# Mutating a minibinder against flagellar FliJ protein

The target was the bacterial flagellar protein FliJ.

Target sequence: MSKPKKGKRFLYSLKTLLNVRNIREKQQQEKFNAAEKKLHEERLEEIKMKKEQAEHLSYVNELLSSSELPSMTTIKMHQEHVKRMEEKVQQQQDVVKKSEEKRDEEQQELIQKVKEKKIIEKDKEKTRVKWKKMMDKLDSEFLDELASIKFASKMIEDEAENEKKL

Starting binder sequence: SDGKDRLARPMIEFIEQLLREAERTDSPEVERLEKSIARKLAPHVRRALADSDDPELLRRGAEAIAAVARAQ

Here is the predicted structure of the unmutated complex.
């Protein structure tokens, strides 16, 4: 009929704690996924910038290999443009580095959340096993008591039946 | 007069600038380009100086040409 409220309340509290830890882990997974996506996008932008720079350098080197010298204005323009492209590439490399650091931070936080969840899962299982052992012991004791009551009731019934034959 | 006809001075000054920048830069791509431009300009400086009788310009041009050779 009534069950130990202390045992039921304890299991209910662990279920709630585990649910909170599942939500926290999922939220951290989303943060890590976002950081990974950002890093991927920034790496693609760096590759694009380096490709554009390489194409421009190839063009300028071909121009300089011709037998006729381009105007000084043209040469200075290309030299300034390459310097500007290099500055942008270096800036993008810094952005990539910061994105890598952010992704690593989110990964470490995710690892921590997974460890915290596993600790609770183990504690919940240990508590469940202890609770089941206690309930099995109580059920066994109840069944023994019920059997004693049935035996005594049968003796009373048998005695009443015998008295009717007199 | 003669200064107006000299094409060598701008090329010498640019070579000097390019080699200074090539030494300071951390970028292999910028360094390589600046050295390539300097190497391309050096023969033009030599040809332009063939008509010069300005001692300082000849010395400065010779040094710039030598610096290009050393940078390679």
């Amino acid at each position: 009929m009534s069950k130990p409220k202390k045992g039921k309340r304890f299991l209910y509290s662990l279920k709630t704690l585990l649910n909170v830890r599942n939500i926290r882990e999922k939220q951290q997974q989303e943060k890590f996924n976002a950081a990974e996506k950002k890093l991927h996008e920034e790496r693609l932008e760096e590759i694009k910038m380096k490709k554009e720079q390489a194409e421009h350098l190839s063009y300028v080197n071909e121009l300089l290999s011709s037998s006729e010298l381009p105007s000084m204005t043209t040469i200075k323009m290309h030299q300034e443009h390459v310097k500007r492209m290099e500055e942008k590439v270096q800036q993008q490399q810094d952005v990539v580095k910061k994105s890598e650091e952010k992704r690593d931070e989110e990964q470490q936080e995710l690892i921590q959340k997974v460890k915290e969840k596993k600790i609770i899962e183990k504690d919940k299982e240990k508590t469940r096993v202890k609770w089941k052992k206690m309930m099995d012991k109580l059920d066994s004791e109840f069944l023994d008591e019920l059997a004693s009551i049935k035996f005594a009731s049968k003796m009373i019934e048998d005695e009443a039946e015998n008295e009717k034959k007199l | 007069s003669d200064g107006k006809d000299r094409l060598a001075r701008p090329m010498i000054e640019f070579i000097e600038q390019l080699l200074r920048e090539a030494e300071r830069t951390d970028s292999p791509e910028v360094e390589r380009l600046e050295k390539s431009i300097a190497r391309k300009l050096a023969p033009h400086v030599r040809r332009a100086l063939a008509d010069s009788d300005d001692p300082e310009l000849l010395r400065r041009g010779a040094e710039a040409i030598a610096a290009v050779a050393r940078a390679q």

Every structure and binding effect described here was computed, and none was measured.

## Step 1: E21D

E21D, in the binder's first helix, ranked about level with the starting design, which remained the baseline. Glu21 had formed a hydrogen bond with target Gln79 and a salt bridge with target Lys83. Aspartate, carrying the same charge on a shorter side chain, kept both, which probably explained the tie.

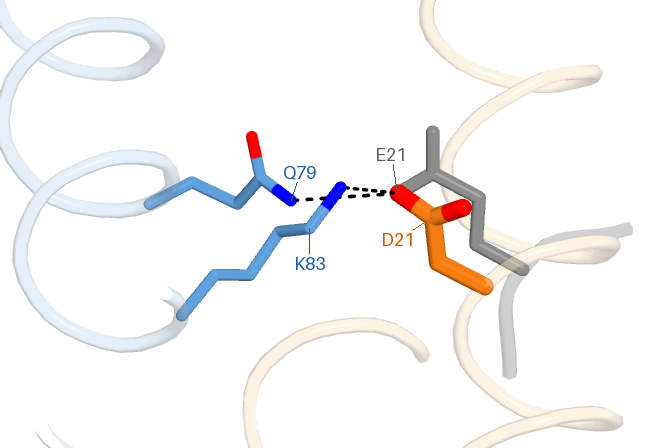
E21D, with the old side chain in gray, the new one in orange, and target Gln79 and Lys83 in blue. In every panel, a dashed line is a polar contact in that particular model; a bond that most other predictions lack is treated as absent in the text.

## Step 2: F14L

F14L was predicted to diminish binding greatly and was dropped. From the first helix, Phe14 had rested against target Met72, Ile75 and Lys76, whereas the leucine variant had no reliable placement on FliJ. Leucine preserved hydrophobic character, so the size or flat face of the ring seemed to matter.

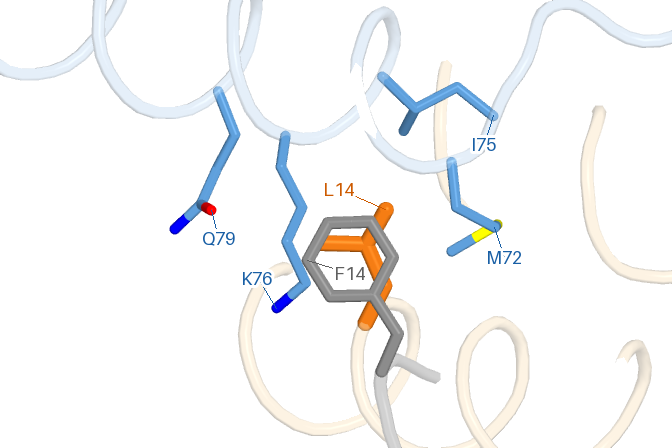
F14L beside target Met72, Ile75, Lys76 and Gln79.

## Step 3: E29G and L33V

With E29G and L33V in its second helix, the binder ranked far lower, and the baseline stood. Glu29 had touched target Leu57 and lain near the like-charged Glu86, while binder Leu33 had nestled against target Leu57, Val60 and Val82. No dependable complex emerged. Any relief of charge repulsion was perhaps outweighed by lost packing or a less stable helix.

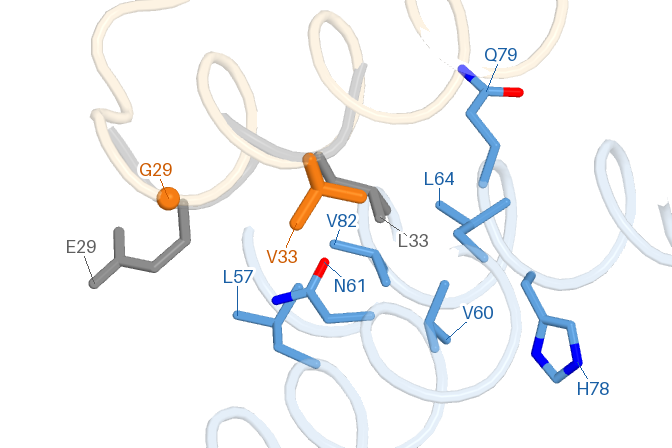
L33V and E29G laid onto the earlier pose, with target residues including Leu57, Val60 and Val82.

## Step 4: Q17E and E34F

The pair Q17E and E34F ranked far higher and became the baseline. In the first helix, Gln17 had lacked a lasting contact, but Glu17 formed a salt bridge with target Lys83. In the second, Phe34 traded a hydrogen bond to target Gln79 for packing against Gln79, Val82 and Lys83. Binder Arg24 and Thr25 also engaged target Glu86, which lost its hydrogen bond to binder Ser27. Charge pairing and added nonpolar surface were both plausible benefits, though neither mutation was tested alone.

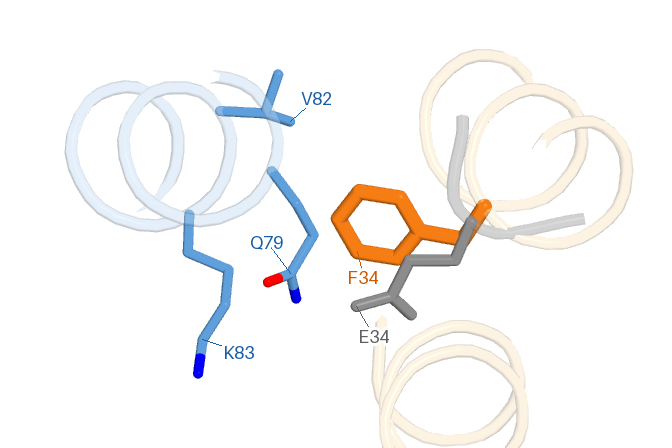
E34F with target Gln79, Val82 and Lys83.

## Step 5: T25K and K40Y

Combining T25K with K40Y gave a design that ranked far worse, so neither was kept. Thr25, in a binder loop, had hydrogen-bonded to target Glu86. Lys40, in the second helix, had lain along target Leu64 and Leu69 and donated a hydrogen bond to the Leu64 backbone, a role suited to its long stem and polar tip. The variant could not be placed with confidence, and either mutation could have been responsible.

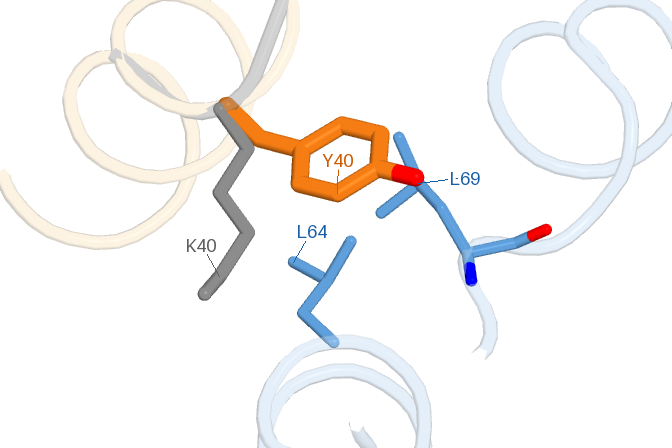
K40Y laid onto the earlier pose, next to target Leu64 and Leu69.

## Step 6: R24G

A large drop in predicted binding followed R24G, and the baseline was retained. Arg24, late in the first helix, had made a salt bridge with target Glu86, and with glycine there the binding mode became uncertain. The lost charge may have contributed, as may glycine's tendency to loosen helices.

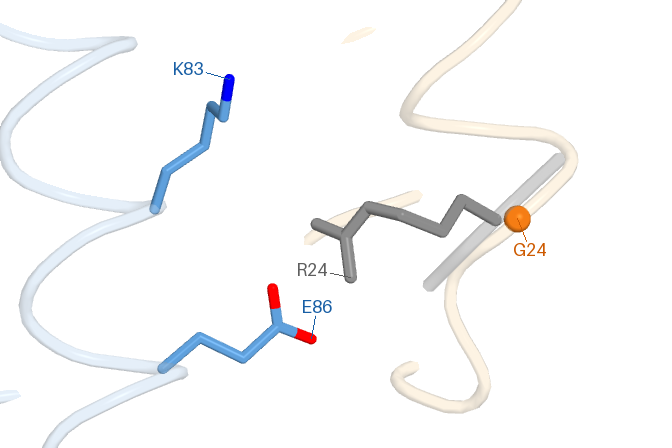
R24G laid onto the earlier pose, near target Lys83 and Glu86.

## Step 7: T25K

On its own, T25K ranked far lower and was discarded. Threonine's hydrogen bond to target Glu86 disappeared, and lysine found no stable partner despite its complementary charge. The binder shifted, breaking the salt bridges from its Glu17 to target Lys83 and from its Arg24 to target Glu86. A short hydroxyl side chain apparently suited this loop better, and T25K alone could have accounted for step 5.

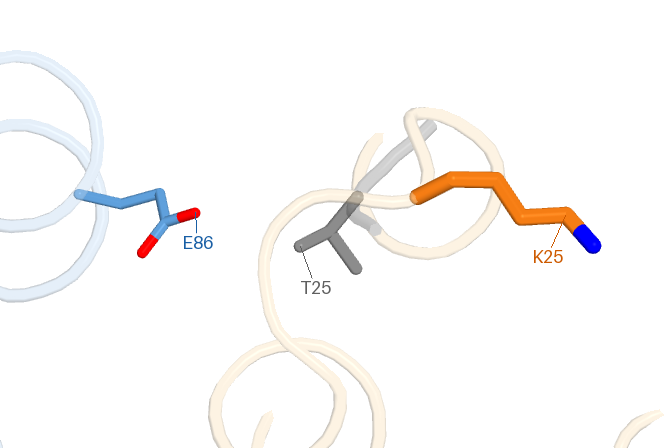
T25K and target Glu86.

## Step 8: I37M

I37M, in the second helix, was predicted to boost binding and was carried forward. Ile37 had contacted target Leu64 and Ile75. Methionine retained these and also reached target His78 and Gln79, suggesting that a longer, unbranched chain fitted this surface more closely. Nearby, binder Leu33 met target Asn61, and binder Lys40 gained a hydrogen bond to the backbone of target Ser66.

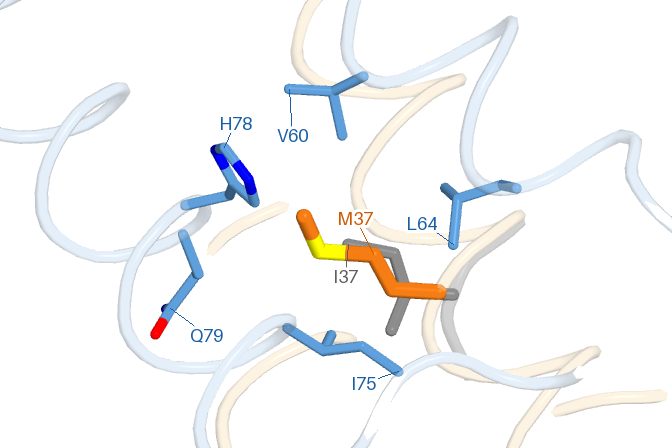
I37M among target Val60, Leu64, Ile75, His78 and Gln79.

## Step 9: E21K and E29M

Together, E21K and E29M ranked far worse than the new baseline and were set aside. Binder Glu21 had leaned on target Lys83 and formed a salt bridge with it, while binder Glu29 had only grazed target Leu57. The variant gave no trustworthy pose. Placing a positive charge opposite Lys83 seemed the likelier cause, although the two effects were not separated.

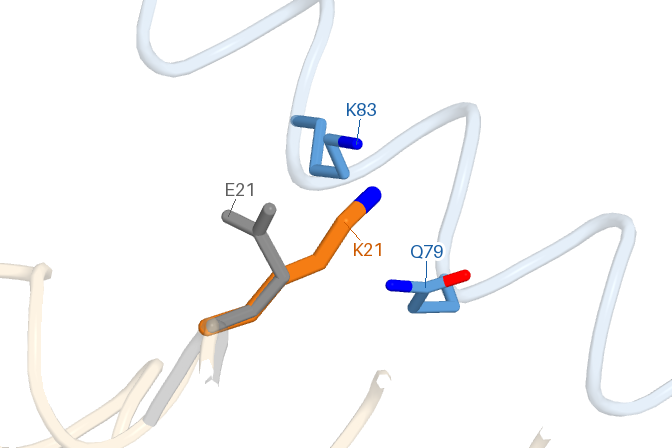
E21K laid onto the earlier pose, facing target Gln79 and Lys83.

## Step 10: M11G

The single mutation M11G ranked far lower, leaving the baseline unchanged. Met11, in the first helix, had made a nonpolar contact with target Met72, and the glycine variant had no convincing bound arrangement. In this sequence background, the binder may have depended on that contact or on methionine's support for the helix.

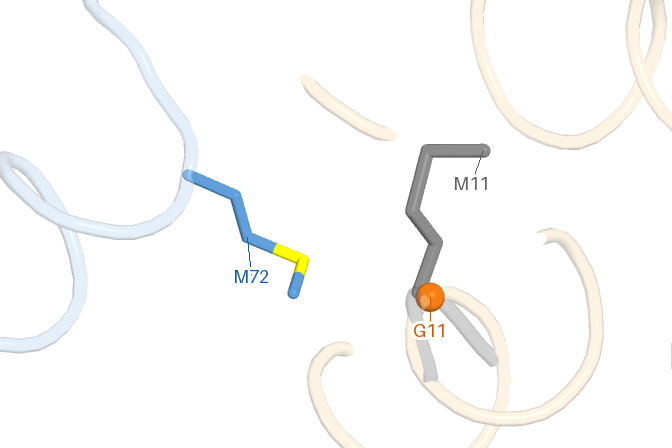
M11G laid onto the earlier pose, beside target Met72.

## Step 11: R24K

R24K left the ranking essentially unchanged and was not adopted. In this baseline, binder Arg24 no longer held a persistent contact with the target, and lysine made none either. This suggested that the cost of glycine in step 6 might have involved helix stability or general charge more than a particular salt bridge.

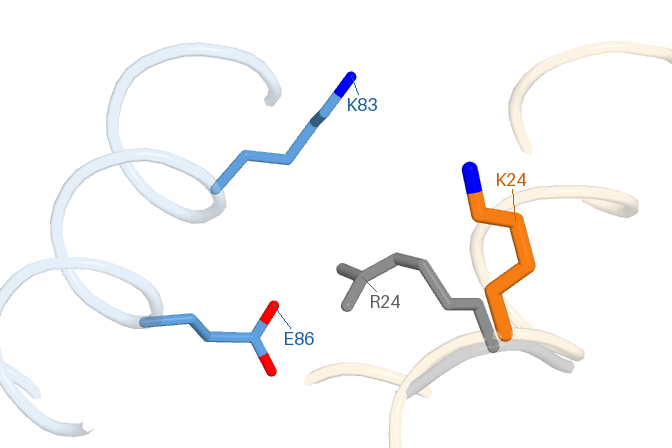
R24K near target Lys83 and Glu86.

## Step 12: L33V

Tried alone, L33V was predicted to diminish binding sharply and was rejected. Binder Leu33 had sat against target Val60 and Asn61, but the valine variant could not be reliably positioned. Being shorter and branched close to the backbone, valine probably reached less far and suited the helix less well, consistent with step 3.

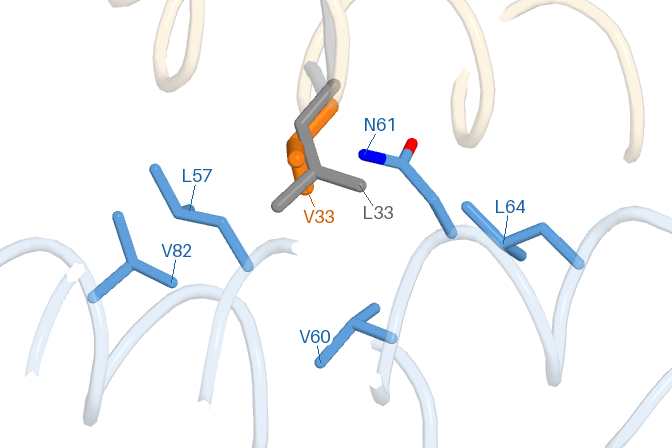
L33V laid onto the earlier pose, with target Leu57, Val60, Asn61, Leu64 and Val82.

## Step 13: P10D, M11G, E21D and E29D

The combination of P10D, M11G, E21D and E29D ranked higher, and all four entered the baseline. Binder Asp21 kept glutamate's packing and salt bridge with target Lys83 and added a hydrogen bond to target Gln79. The other new residues did little directly: Asp10 lost proline's faint contact with target Met72, Gly11 only brushed that methionine, and Asp29 remained marginal at target Leu57.

Elsewhere, binder Leu41 met target Met72, binder Pro43 met target Leu69, and binder His44 hydrogen-bonded to the backbone of target Pro70, while the binder's Phe14, Phe34 and Met37 each gave up some packing. This redistribution may explain why M11G, so costly alone, was tolerated here. No single mutation could be credited with the gain.

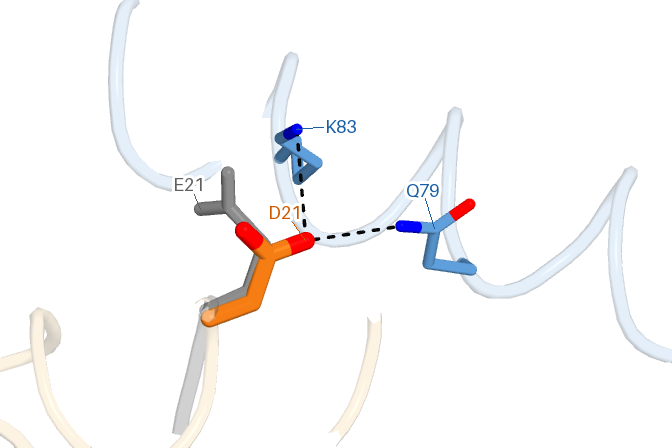
E21D with target Gln79 and Lys83.

## Step 14: E17K and V30I

Introducing E17K and V30I made the design rank worse, so the baseline held. Binder Glu17 had paired with target Lys76 and Lys83 and hydrogen-bonded to Gln79, while Val30, in the second helix, had fitted against target Leu57, Val82 and Glu86. The modelled binder moved, with Lys17 now pairing with target Glu157 and Ile30 touching target Ile156. Charge reversal plausibly disfavored the original lysine-bearing site, but V30I may also have played a part.

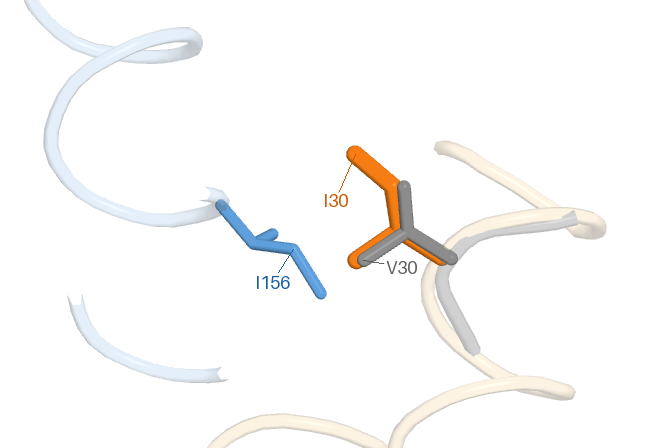
V30I beside target Ile156, with the old binder laid onto the new pose.

## Step 15: L7K and V30H

L7K with V30H ranked far lower, and neither was retained. Leu7, in the first helix, had only skimmed target Met72. The binder again relocated: Lys7 lay against target Glu141 and Phe142 and bonded to the Glu141 backbone, while His30 met target Asp123 in place of valine's former partners. A bulkier, more polar histidine may have fitted poorly by target Leu57 and Val82, though its effect was not isolated.

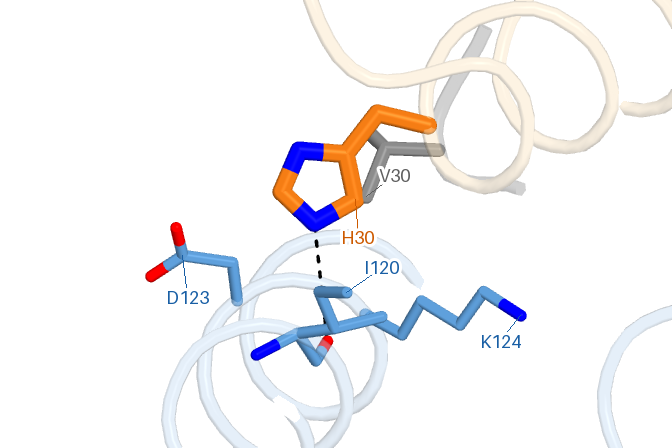
V30H near target Ile120, Asp123 and Lys124, with the old binder laid onto the new pose.

## Step 16: L7I, L18I, D21E and M37A

Predicted binding fell steeply with L7I, L18I, D21E and M37A, and the set was dropped. Binder Leu7 had been peripheral, but Leu18, Asp21 and Met37 had all converged on target Gln79, with Met37 also covering target Ile75 and His78. No credible pose remained. Alanine presumably could not replace methionine's packing, but the loss could not be assigned to any one mutation.

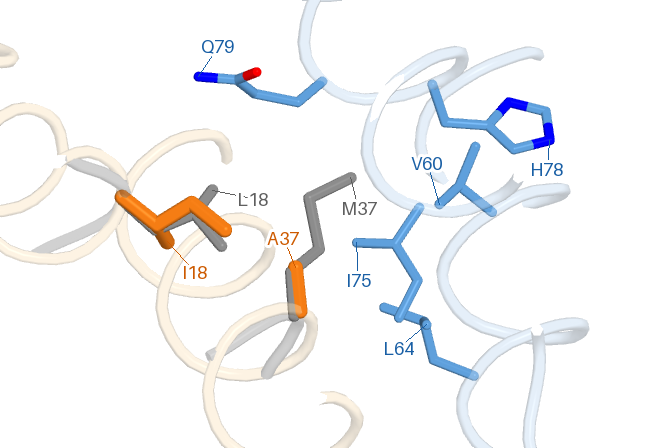
M37A and L18I laid onto the earlier pose, with target residues including Ile75, His78 and Gln79.

## Step 17: D21E

By itself, D21E ranked far worse and was not kept. Binder Asp21 had engaged target Gln79 and Lys83, and restoring glutamate left the complex poorly defined, so this mutation could have sufficed to explain step 16. Yet the two acids had been interchangeable in step 1. The contacts did not explain the difference, though the intervening mutations may have created a geometry that suited only the shorter chain.

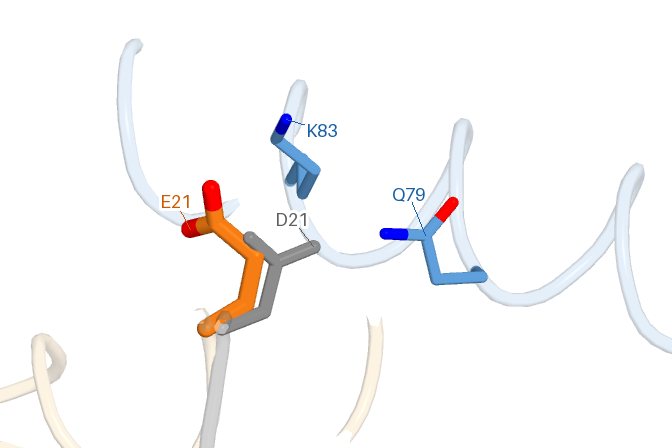
D21E alongside target Gln79 and Lys83.

## The final design

The best design came from step 13. It carried P10D, M11G, Q17E, E21D, E29D, E34F and I37M, ranked far higher than the start, and had a confidently predicted interface.

Final binder sequence: SDGKDRLARDGIEFIEELLRDAERTDSPDVERLFKSMARKLAPHVRRALADSDDPELLRRGAEAIAAVARAQ

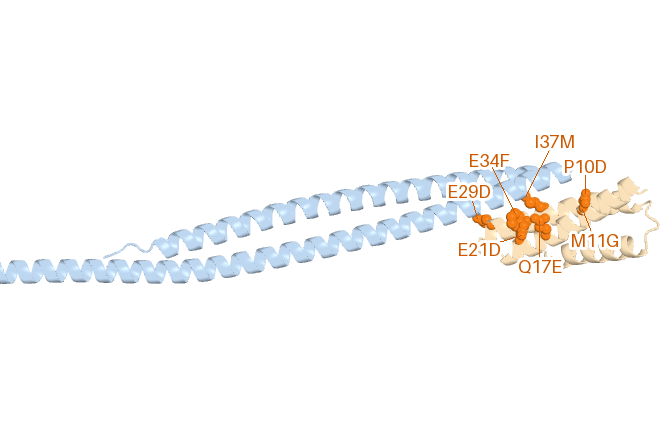
The whole final complex, with the target in pale blue, the binder in pale orange and side chains that differ from the start as orange spheres.

## What the predictions favored against FliJ

On the binder's first helix, the predictions favored acidic residues facing target Lys76, Gln79 and Lys83: glutamate at position 17 and, in the final background, specifically aspartate at 21. Beside them, they favored an aromatic ring at 14, with Leu18 adding packing, and in the loop, threonine at 25 to hydrogen-bond with target Glu86.

On the second helix, the preferred face was nonpolar, with compact Val30, longer Leu33, aromatic Phe34 and flexible Met37. Further along, binder Lys40, Leu41, Pro43 and His44 held the target region around Leu69 and Met72 through packing and backbone hydrogen bonds.

The mutations to avoid were F14L, L33V, R24G and T25K, along with M11G without its accompanying changes. Lysine at binder position 17 or 21, histidine at 30 and alanine at 37 also looked unfavorable, although each appeared only in combination. Because positions 11 and 21 responded differently as the sequence changed, a predicted effect in one background was not a safe guide to another.